Replacements in an antibody Fv against 7,8-dihydroneopterin aldolase

A tyrosine on a helix, touched by both antibody chains, marks this site on 7,8-dihydroneopterin aldolase from Saprospirales. All structures and binding effects here are predicted by computation, not measured.

Target: MKTRVSIQGLKFFAYHGFYDEERKKGNDFTCDVEVELKSFDSLDDNIYDTVNYEDIYTIVQDEMQQTKKLIETVAYCIMTRIRELENVTAATVKIKKHNPPINGKVEQAVVEMKF

Starting Fv: VH: QVQLPESGPRLVKPSETLSLTCSVSGESVGRPGNAWTWIRQHPGKGLEWIGNIDDTGKTDYSPSLKTRLTISIDTSKNQFYLRLNSATAADTAVYYCARLGIHNYKGILFRIPLNVWGQGTTVTVSS VL: DIVMTQSPLSLPVTPGEPASISCRSSQSLVSGLLVSQLDWYLQKPGQSPQLLIYLEYIRRSGVPDRFSGSGSGTYFTLKISRVEAEDVGVYYCMQDVQLPPTFGQGTKVEIK

Computed backbone of the complex, before any changes:
């Protein structure tokens, strides 16, 4: 049996952006994380077999406060820290930048990274 | 959890082949996303990367050792191997196996640092 | 090959005081994701190296917060805010931005 745990809709105001004015003004971001765990072969409630979603939230919060020029860099840093978590076999990280500085009517730009 | 004990002869005669085995437990070497790595440390000196191999058998070798070096993998035994031909006294070192993570994003490979190391095995090349 | 140069090579310390180790690379360690691929390892006496910090500043899970990493694309610093007796050993920086990965010479930290 494969178990997936997700934490969705993590909202941050942060300063990631390629352009200088972006890094001064900031923008709204939404993050989603999905994690796949090793199979559970026991019926016992074993805390070591379960990813602590508070740890995932802390990782995302920490990295969203580390201003980067590329959203991909933020996703990469989050992903490398998630890979350190015990029992994680796969993960997907999505970072959504609202109202991106693009000509045209665009609600959000999305970066998705997975392993 | 993941463990990487090294094994093999501790004494090698000059001109002979230095051969080591890394036995992996807690994770399959056939699983993608890792580069299984050899690193050595000469007496009283620092660390030197030797090479790595992934689950598909693709290798990267140190340029200084490339002509003498073979790294191989056996997924059925969950092991990977170091073979260094024509040993000299300069090959005397502690040899470590280690796990390096590999991440692929849109065709670009990024490495995740050496987060699991074996205990090391001393190999002496002596005439 | 990227040459990694550490300073100092020997660092006697007094417990409770800060310590700082620098590492200079012959080329930029900034990857295509604009992150420096600079790692720090500690090899305690009689042990295998253990990862302390990766991607310049990220502490490995379980590493005490008295360790911090910082730097630019070619100059990097590991700081220990208050040295403890268990912090003795040899510290290595390593780059993995291009093959072959290369290590600094090591900095031996010992109690004076």
């Amino acid at each position: 049996m494969k178990t997936r745990v997700s934490i969705q809709g993590l909202k941050f105001f942060a300063y990631h952006g390629f352009y200088d004015e972006e890094r001064k003004k900031g923008n709204d971001f939404t993050c989603d994380v999905e994690v796949e765990l090793k199979s559970f072969d026991s019926l016992d409630d074993n805390i070591y077999d379960t990813v602590n979603y508070e740890d995932i939230y802390t990782i995302v919060q920490d990295e969203m406060q580390q201003t980067k020029k590329l959203i991909e860099t933020v996703a990469y840093c989050i992903m490398t820290r998630i890979r350190e978590l015990e029992n994680v076999t796969a993960a997907t990280v999505k970072i959504k930048k609202h109202n991106p500085p693009i000509n045209g009517k665009v609600e959000q730009a999305v970066v998705e990274m997975k392993f | 959890q993941v463990q990487l004990p090294e094994s093999g002869p501790r004494l090698v005669k000059p001109s002979e082949t230095l051969s080591l085995t890394c036995s992996v437990s807690g994770e399959s070497v056939g699983r993608p996303g890792n580069a299984w790595t050899w690193i050595r440390q000469h007496p009283g000196k620092g660390l030197e990367w030797i090479g790595n191999i992934d689950d598909t058998g693709k290798t990267d070798y140190s340029p200084s050792l490339k002509t003498r070096l073979t790294i191989s993998i056996d997924t059925s035994k969950n092991q990977f191997y170091l073979r260094l031909n024509s040993a000299t006294a300069a090959d005397t070192a502690v040899y470590y196996c280690a796990r390096l993570g590999i991440h692929n994003y849109k065709g670009i490979l990024f490495r995740i640092p050496l987060n699991v190391w074996g205990q090391g095995t001393t190999v002496t090349v002596s005439s | 090959d990227i040459v990694m140069t550490q300073s100092p090579l020997s660092l006697p310390v007094t417990p409770g005081e800060p310590a700082s180790i620098s590492c200079r690379s012959s080329q930029s360690l900034v990857s295509g994701l604009l992150v420096s691929q600079l790692d720090w390892y500690l090899q305690k006496p009689g042990q295998s190296p253990q990862l302390l910090i990766y991607l310049e500043y990220i502490r490995r899970s379980g590493v005490p917060d008295r360790f911090s990493g910082s730097g630019s694309g070619t100059y990097f610093t590991l700081k220990i805010s208050r040295v403890e007796a268990e912090d003795v050993g040899v510290y290595y920086c390593m780059q993995d931005v291009q093959l072959p990965p290369t290590f600094g010479q090591g900095t031996k930290v010992e109690i004076k």

Numbering runs sequentially along each chain. Binder residues are labelled heavy or light, and all others belong to the target. The tyrosine is Y76, and the site also takes in nonpolar M79 and M113 and charged E63, K68, E72, R83 and E84.

1. Heavy H103->F, in CDR-H3, replaces a histidine lying against target Y76, M79 and M113. Versus the starting design, this variant is probably the stronger binder by prediction, and it becomes the running best. Phenylalanine meets the same residues, and its nonpolar ring likely suits tyrosine and methionine neighbours better than a polar imidazole does.

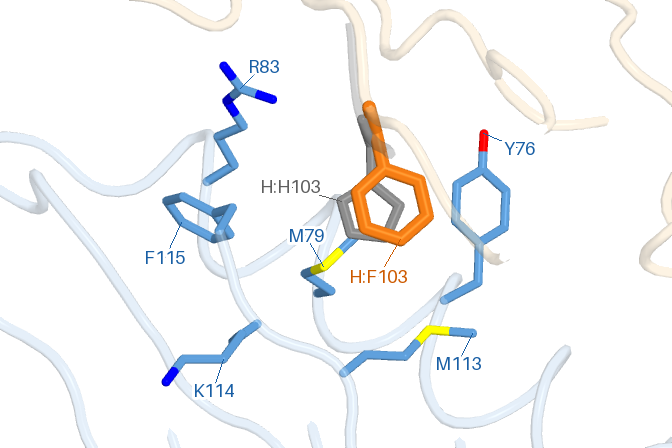
Heavy H103->F, old side chain gray and new orange, with target residues including Y76, M79 and M113 in blue. Dashes in these pictures mark polar contacts in a single prediction; some don't hold up in repeat predictions, and the text doesn't count them.

2. Light Q37->I changes a CDR-L1 glutamine that grazes target Y76. With it, the modelled binder may well bind less avidly, so it is dropped. Isoleucine finds no lasting contact, and the position may prefer a polar side chain.

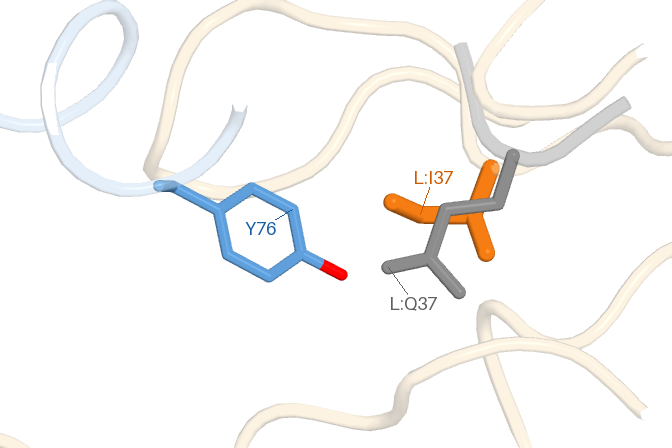
Light Q37->I beside target Y76.

3. Heavy I102->Q comes with light L33->W and S61->D. Heavy I102 hydrogen-bonds through its backbone to R83, light L33 does likewise to T73 while resting on Y76, and light S61 skims E84. Note on this set: it greatly weakens predicted affinity and is dropped. The variant cannot be placed reliably on the target. Tryptophan may crowd Y76, but no replacement is isolated.

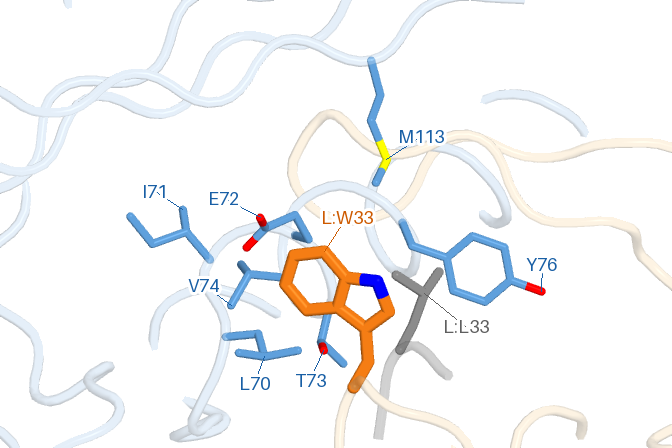
Light L33->W, overlaid on the earlier design's pose, near target E72, T73 and Y76.

4. Heavy F103->M and Y105->L join light I58->G. The old residues touch Y76, M79 and M113; E72 and M113; and C77 and R81, respectively. Versus the running best, the variant is predicted to be much the weaker binder and is set aside. No dependable complex emerges. Losing two rings and a CDR-L2 side chain plausibly removes too much packing surface.

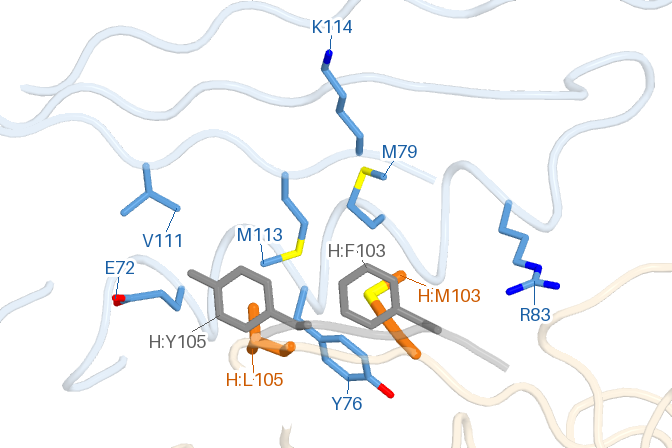
Heavy F103->M and Y105->L with target E72, Y76, M79 and M113.

5. The replacements are heavy P32->E, Y105->W, I112->H and L114->E. The proline has no regular partner, the tyrosine meets E72 and M113, the isoleucine T80 and R83, and the leucine R83. With these, the binder is expected to bind far less avidly, and none is kept. Its placement is uncertain, though polar groups at two aliphatic CDR-H3 positions could unsettle the loop.

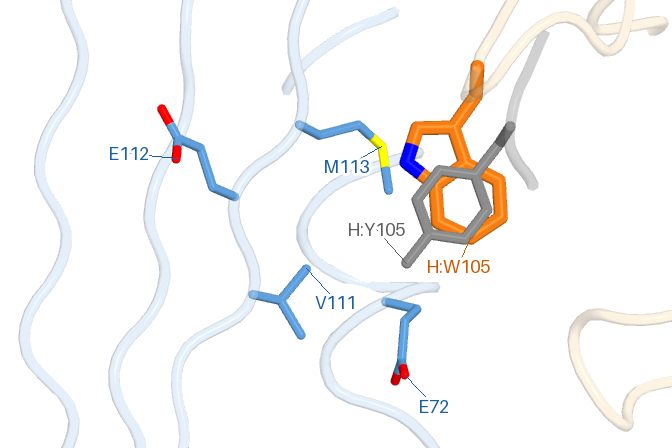
Heavy Y105->W with target E72, V111, E112 and M113.

6. Heavy R31->L, I102->W and L114->W accompany light Y54->E. Heavy R31 brushes T89, heavy I102 and L114 engage R83, and light Y54, in the framework, hydrogen-bonds to E84. Note on this group: it sharply weakens computed affinity and is discarded. The model settles on no trustworthy arrangement. Repulsion between the new glutamate and E84 is one possible cause, and tryptophan bulk another.

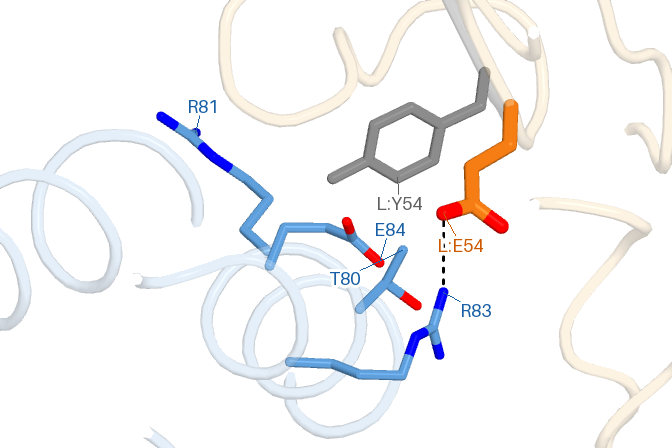
Light Y54->E with target T80, R81, R83 and E84.

7. Heavy Y105->Q comes with light G32->F, L55->M and Y57->N. Heavy Y105 rests on E72 and M113, light G32 grazes L70, light L55 meets Y76 and T80, and light Y57 hydrogen-bonds to E63 and K68. Versus the running best, this is probably a far weaker binder in the model, and it is dropped. The glutamine bonds to the E112 backbone and the methionine touches Y76 and C77, but light N57 holds nothing, light Y54 loses E84 and light V35 loses Y76. These light-chain losses likely outweigh the scattered gains.

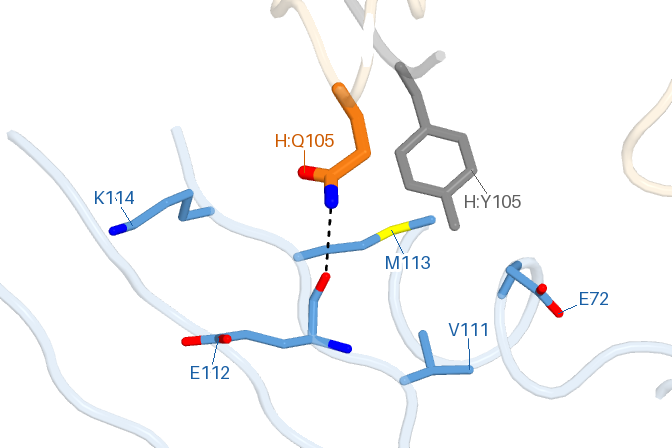
Heavy Y105->Q near target E72, E112 and M113.

8. Heavy I102->T alters a residue whose backbone bonds to R83. With it, the modelled binder may well bind less avidly, and the running best stands. The bond survives, but heavy I112 slips off T80, suggesting an indirect effect on CDR-H3 shape.

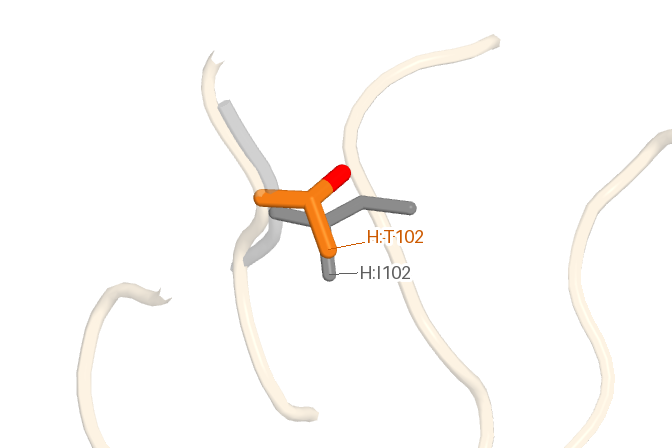
Heavy I102->T, with no target residue near enough to draw.

9. Heavy G101->Y adds a ring where CDR-H3 hardly reaches R83. Note on this replacement: it leaves predicted affinity about as is and is not adopted. Tyrosine lies against R83, and hydrogen bonds form elsewhere to the T80 and T89 backbones. However, heavy G33 and I112 lose R83, heavy R111 loses its bond to Y76, and heavy R31 brings like charge near R83. Gains and losses seem to cancel.

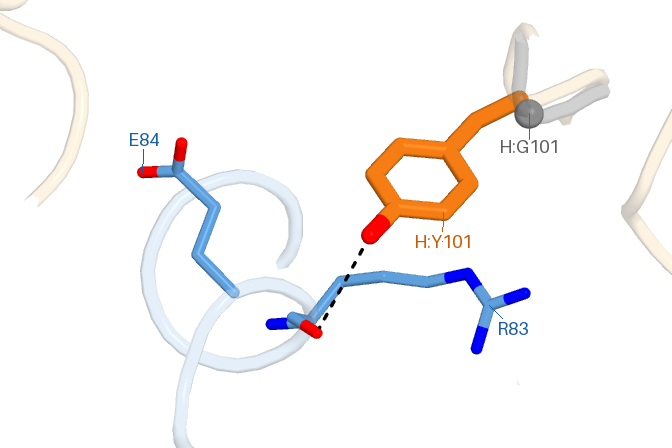
Heavy G101->Y with target R83 and E84.

10. Heavy N34->I changes a CDR-H1 residue in faint contact with R83. Versus the running best, the variant is predicted to be the weaker binder and is dropped. Isoleucine touches R83 just as faintly, so the contacts offer no explanation.

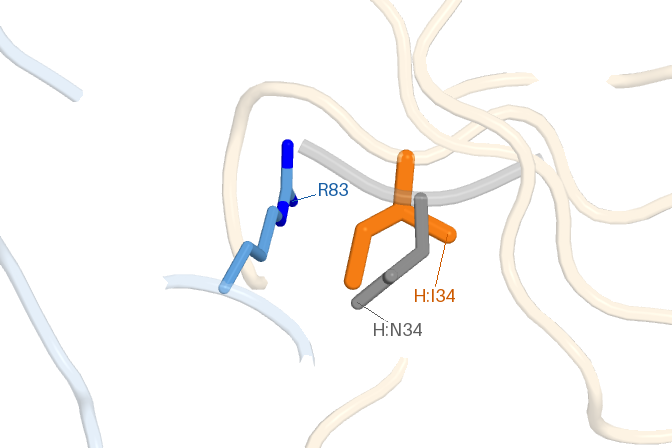
Heavy N34->I beside target R83.

11. Heavy G30->S and I102->T join light Y57->R. The glycine has no partner, the isoleucine backbone bonds to R83, and the tyrosine bonds to E63 and K68 while touching Q66. With these, the binder is expected to bind much less avidly, so the running best stays. Threonine keeps R83, but arginine finds no stable contact here and heavy F110 leaves Y76. The unreplaced contacts probably add to the cost of the threonine.

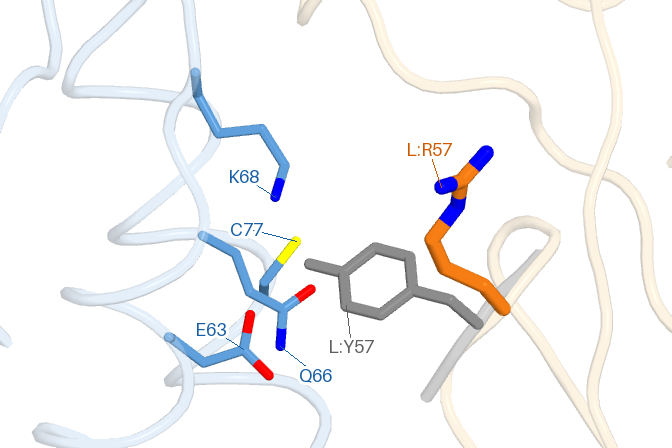
Light Y57->R with target E63, Q66, K68 and C77.

12. Heavy G101->Y, I102->T and Y105->W come with light G32->E. The first two old residues sit at R83, heavy Y105 meets E72 and M113, and light G32 skims L70. Note on this combination: it improves predicted affinity, and all four enter the running best. Heavy Y101 leans on R83, heavy W105 covers E72 and M113, and light E32 still only skims L70. Heavy T102 and light V35 lose their holds on R83 and Y76. Extra aromatic surface may help, but context evidently matters, since neither of the first two replacements helps alone.

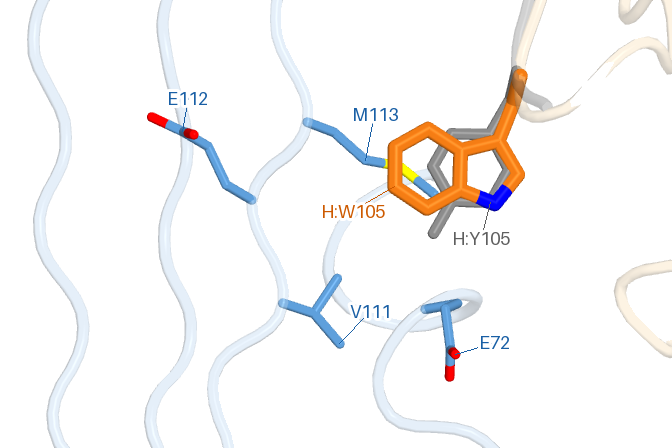
Heavy Y105->W beside target E72, V111, E112 and M113.

13. Heavy F110->Y and I112->L accompany light L34->F and Y54->I. Heavy F110 touches Y76, heavy I112 touches T80, light L34 meets K69 and L70, and light Y54 hydrogen-bonds to E84 and the T80 backbone. Versus the running best, this is computed to be a far weaker binder and is discarded. Heavy L112 adds Y76, light F34 adds F18, and heavy K106 forms a salt bridge with E72. Yet light I54 cannot make the tyrosine's hydrogen bonds, and light S61 loses its own to E84, which may matter more.

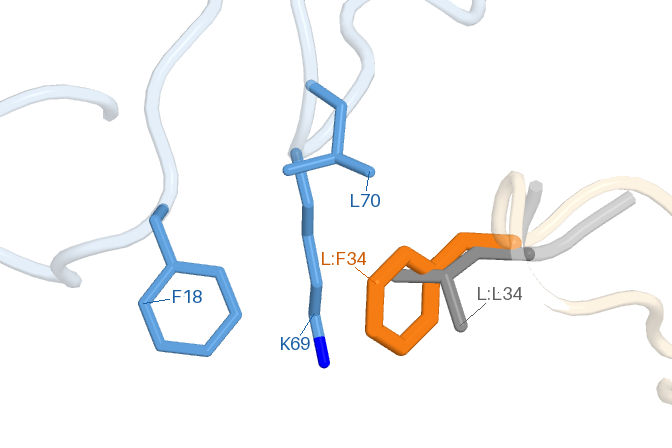
Light L34->F with target F18, K69 and L70.

14. Heavy D55->N and F110->Y join light S36->D and Y57->R. Heavy D55 and light S36 lack regular partners, heavy F110 rests on Y76, and light Y57 engages E63, Q66 and K68. With these, the modelled binder may well bind more avidly, and it becomes the running best. This time arginine forms a salt bridge with E63 and a hydrogen bond to Q66, despite positive K68 nearby. Heavy Y110 keeps Y76 and light V35 regains it, though light Y54 loses its bond to E84. The salt bridge plausibly helps, but variant 11 suggests that it depends on the surrounding sequence.

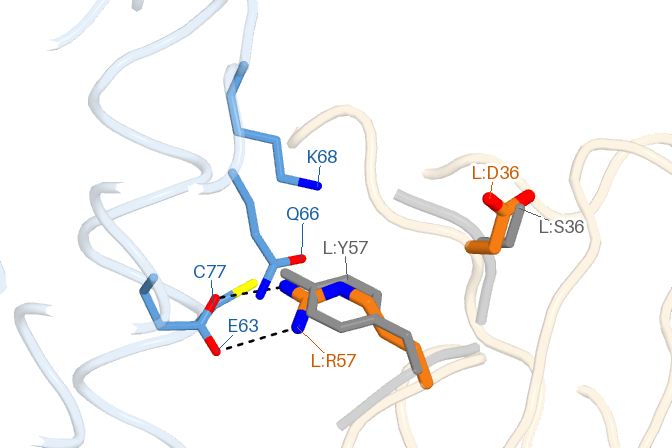
Light Y57->R and S36->D with target E63, Q66 and K68.

15. Heavy W105->L and Y110->H come with light L55->I and R60->G. The tryptophan spans E72, V111, E112 and M113, the tyrosine and leucine touch Y76, and the arginine grazes E84. Note on this set: it greatly weakens expected affinity and is dropped. Heavy L105 reaches only M113 and heavy H110 scarcely meets Y76. Light I55 keeps Y76, but light V35 loses it and light L33 loses E72. Reduced aromatic coverage is a likely contributor.

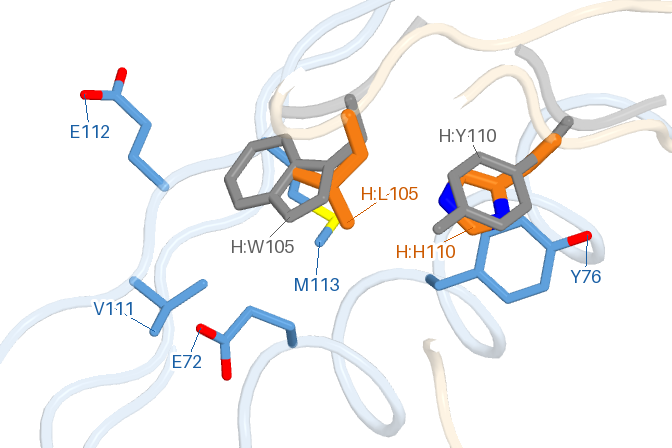
Heavy W105->L and Y110->H with target E72, Y76 and M113.

16. Heavy T56->S and P113->N join light Q37->E. Only the glutamine touches the target, marginally at Y76. Versus the running best, the variant is probably the stronger binder by prediction, and all three are carried forward. The new residues add no contacts themselves, but light Y54 regains its bond to E84 and light S61 settles against that residue. The benefit may be indirect, through loop positioning.

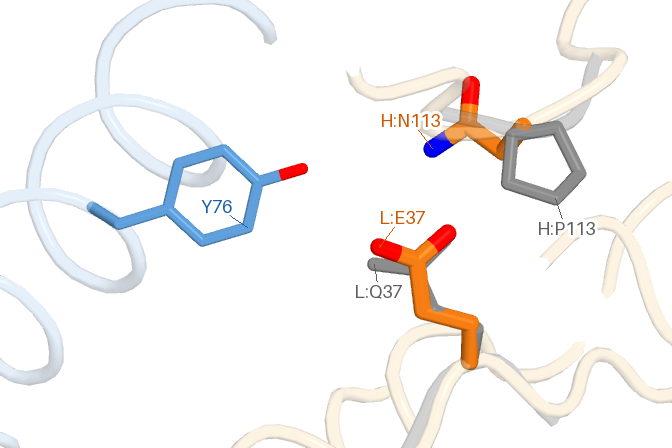
Light Q37->E and heavy P113->N with target Y76.

17. Heavy Y101->F and Y110->F accompany light L34->E and P101->L. The first three old residues touch R83, Y76 and L70, respectively, while the CDR-L3 proline has no partner. With these, the modelled binder may well bind about as before, so the running best stands. Those contacts persist, suggesting that the two hydroxyls matter little. Light L33 gains M113, while heavy W105 eases off E72 and light S61 stops packing against E84.

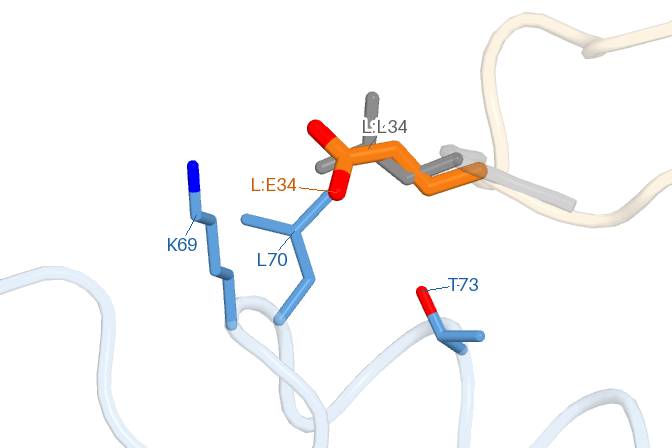
Light L34->E with target K69, L70 and T73.

The overall best is variant 16, predicted to bind far better than the start, with a confidently modelled interface.

Final Fv: VH: QVQLPESGPRLVKPSETLSLTCSVSGESVGRPGNAWTWIRQHPGKGLEWIGNIDNSGKTDYSPSLKTRLTISIDTSKNQFYLRLNSATAADTAVYYCARLYTFNWKGILYRINLNVWGQGTTVTVSS VL: DIVMTQSPLSLPVTPGEPASISCRSSQSLVSELLVDELDWYLQKPGQSPQLLIYLERIRRSGVPDRFSGSGSGTYFTLKISRVEAEDVGVYYCMQDVQLPPTFGQGTKVEIK

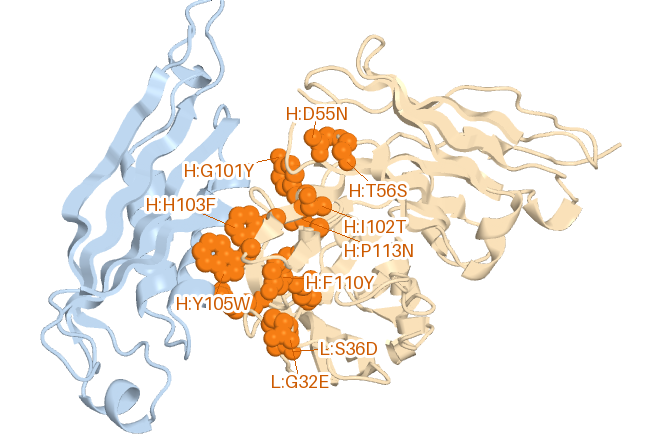
The final complex, target pale blue and binder pale orange, with side chains that differ from the start as orange spheres.

For this target, the predictions favor an aromatic and aliphatic cover around Y76 and M113: phenylalanine at heavy 103, tryptophan at heavy 105, tyrosine or phenylalanine at heavy 110, and light L33, V35 and L55. Of these, only the gain at heavy 103 is isolated. Further along the helix, they favor heavy I112 on T80, light I58 on C77 and R81, and backbone hydrogen bonds from heavy G33 and T102 to R83, with a ring tolerated at heavy 101.

At the charged edges, they favor polar partners: light Y54 and S61 for E84, and tyrosine or a well-placed arginine at light 57 for E63. They disfavor isoleucine at light 37 or heavy 34, along with combinations that strip the rings from heavy 103 or 105, replace light Y54, or leave light 57 without a partner.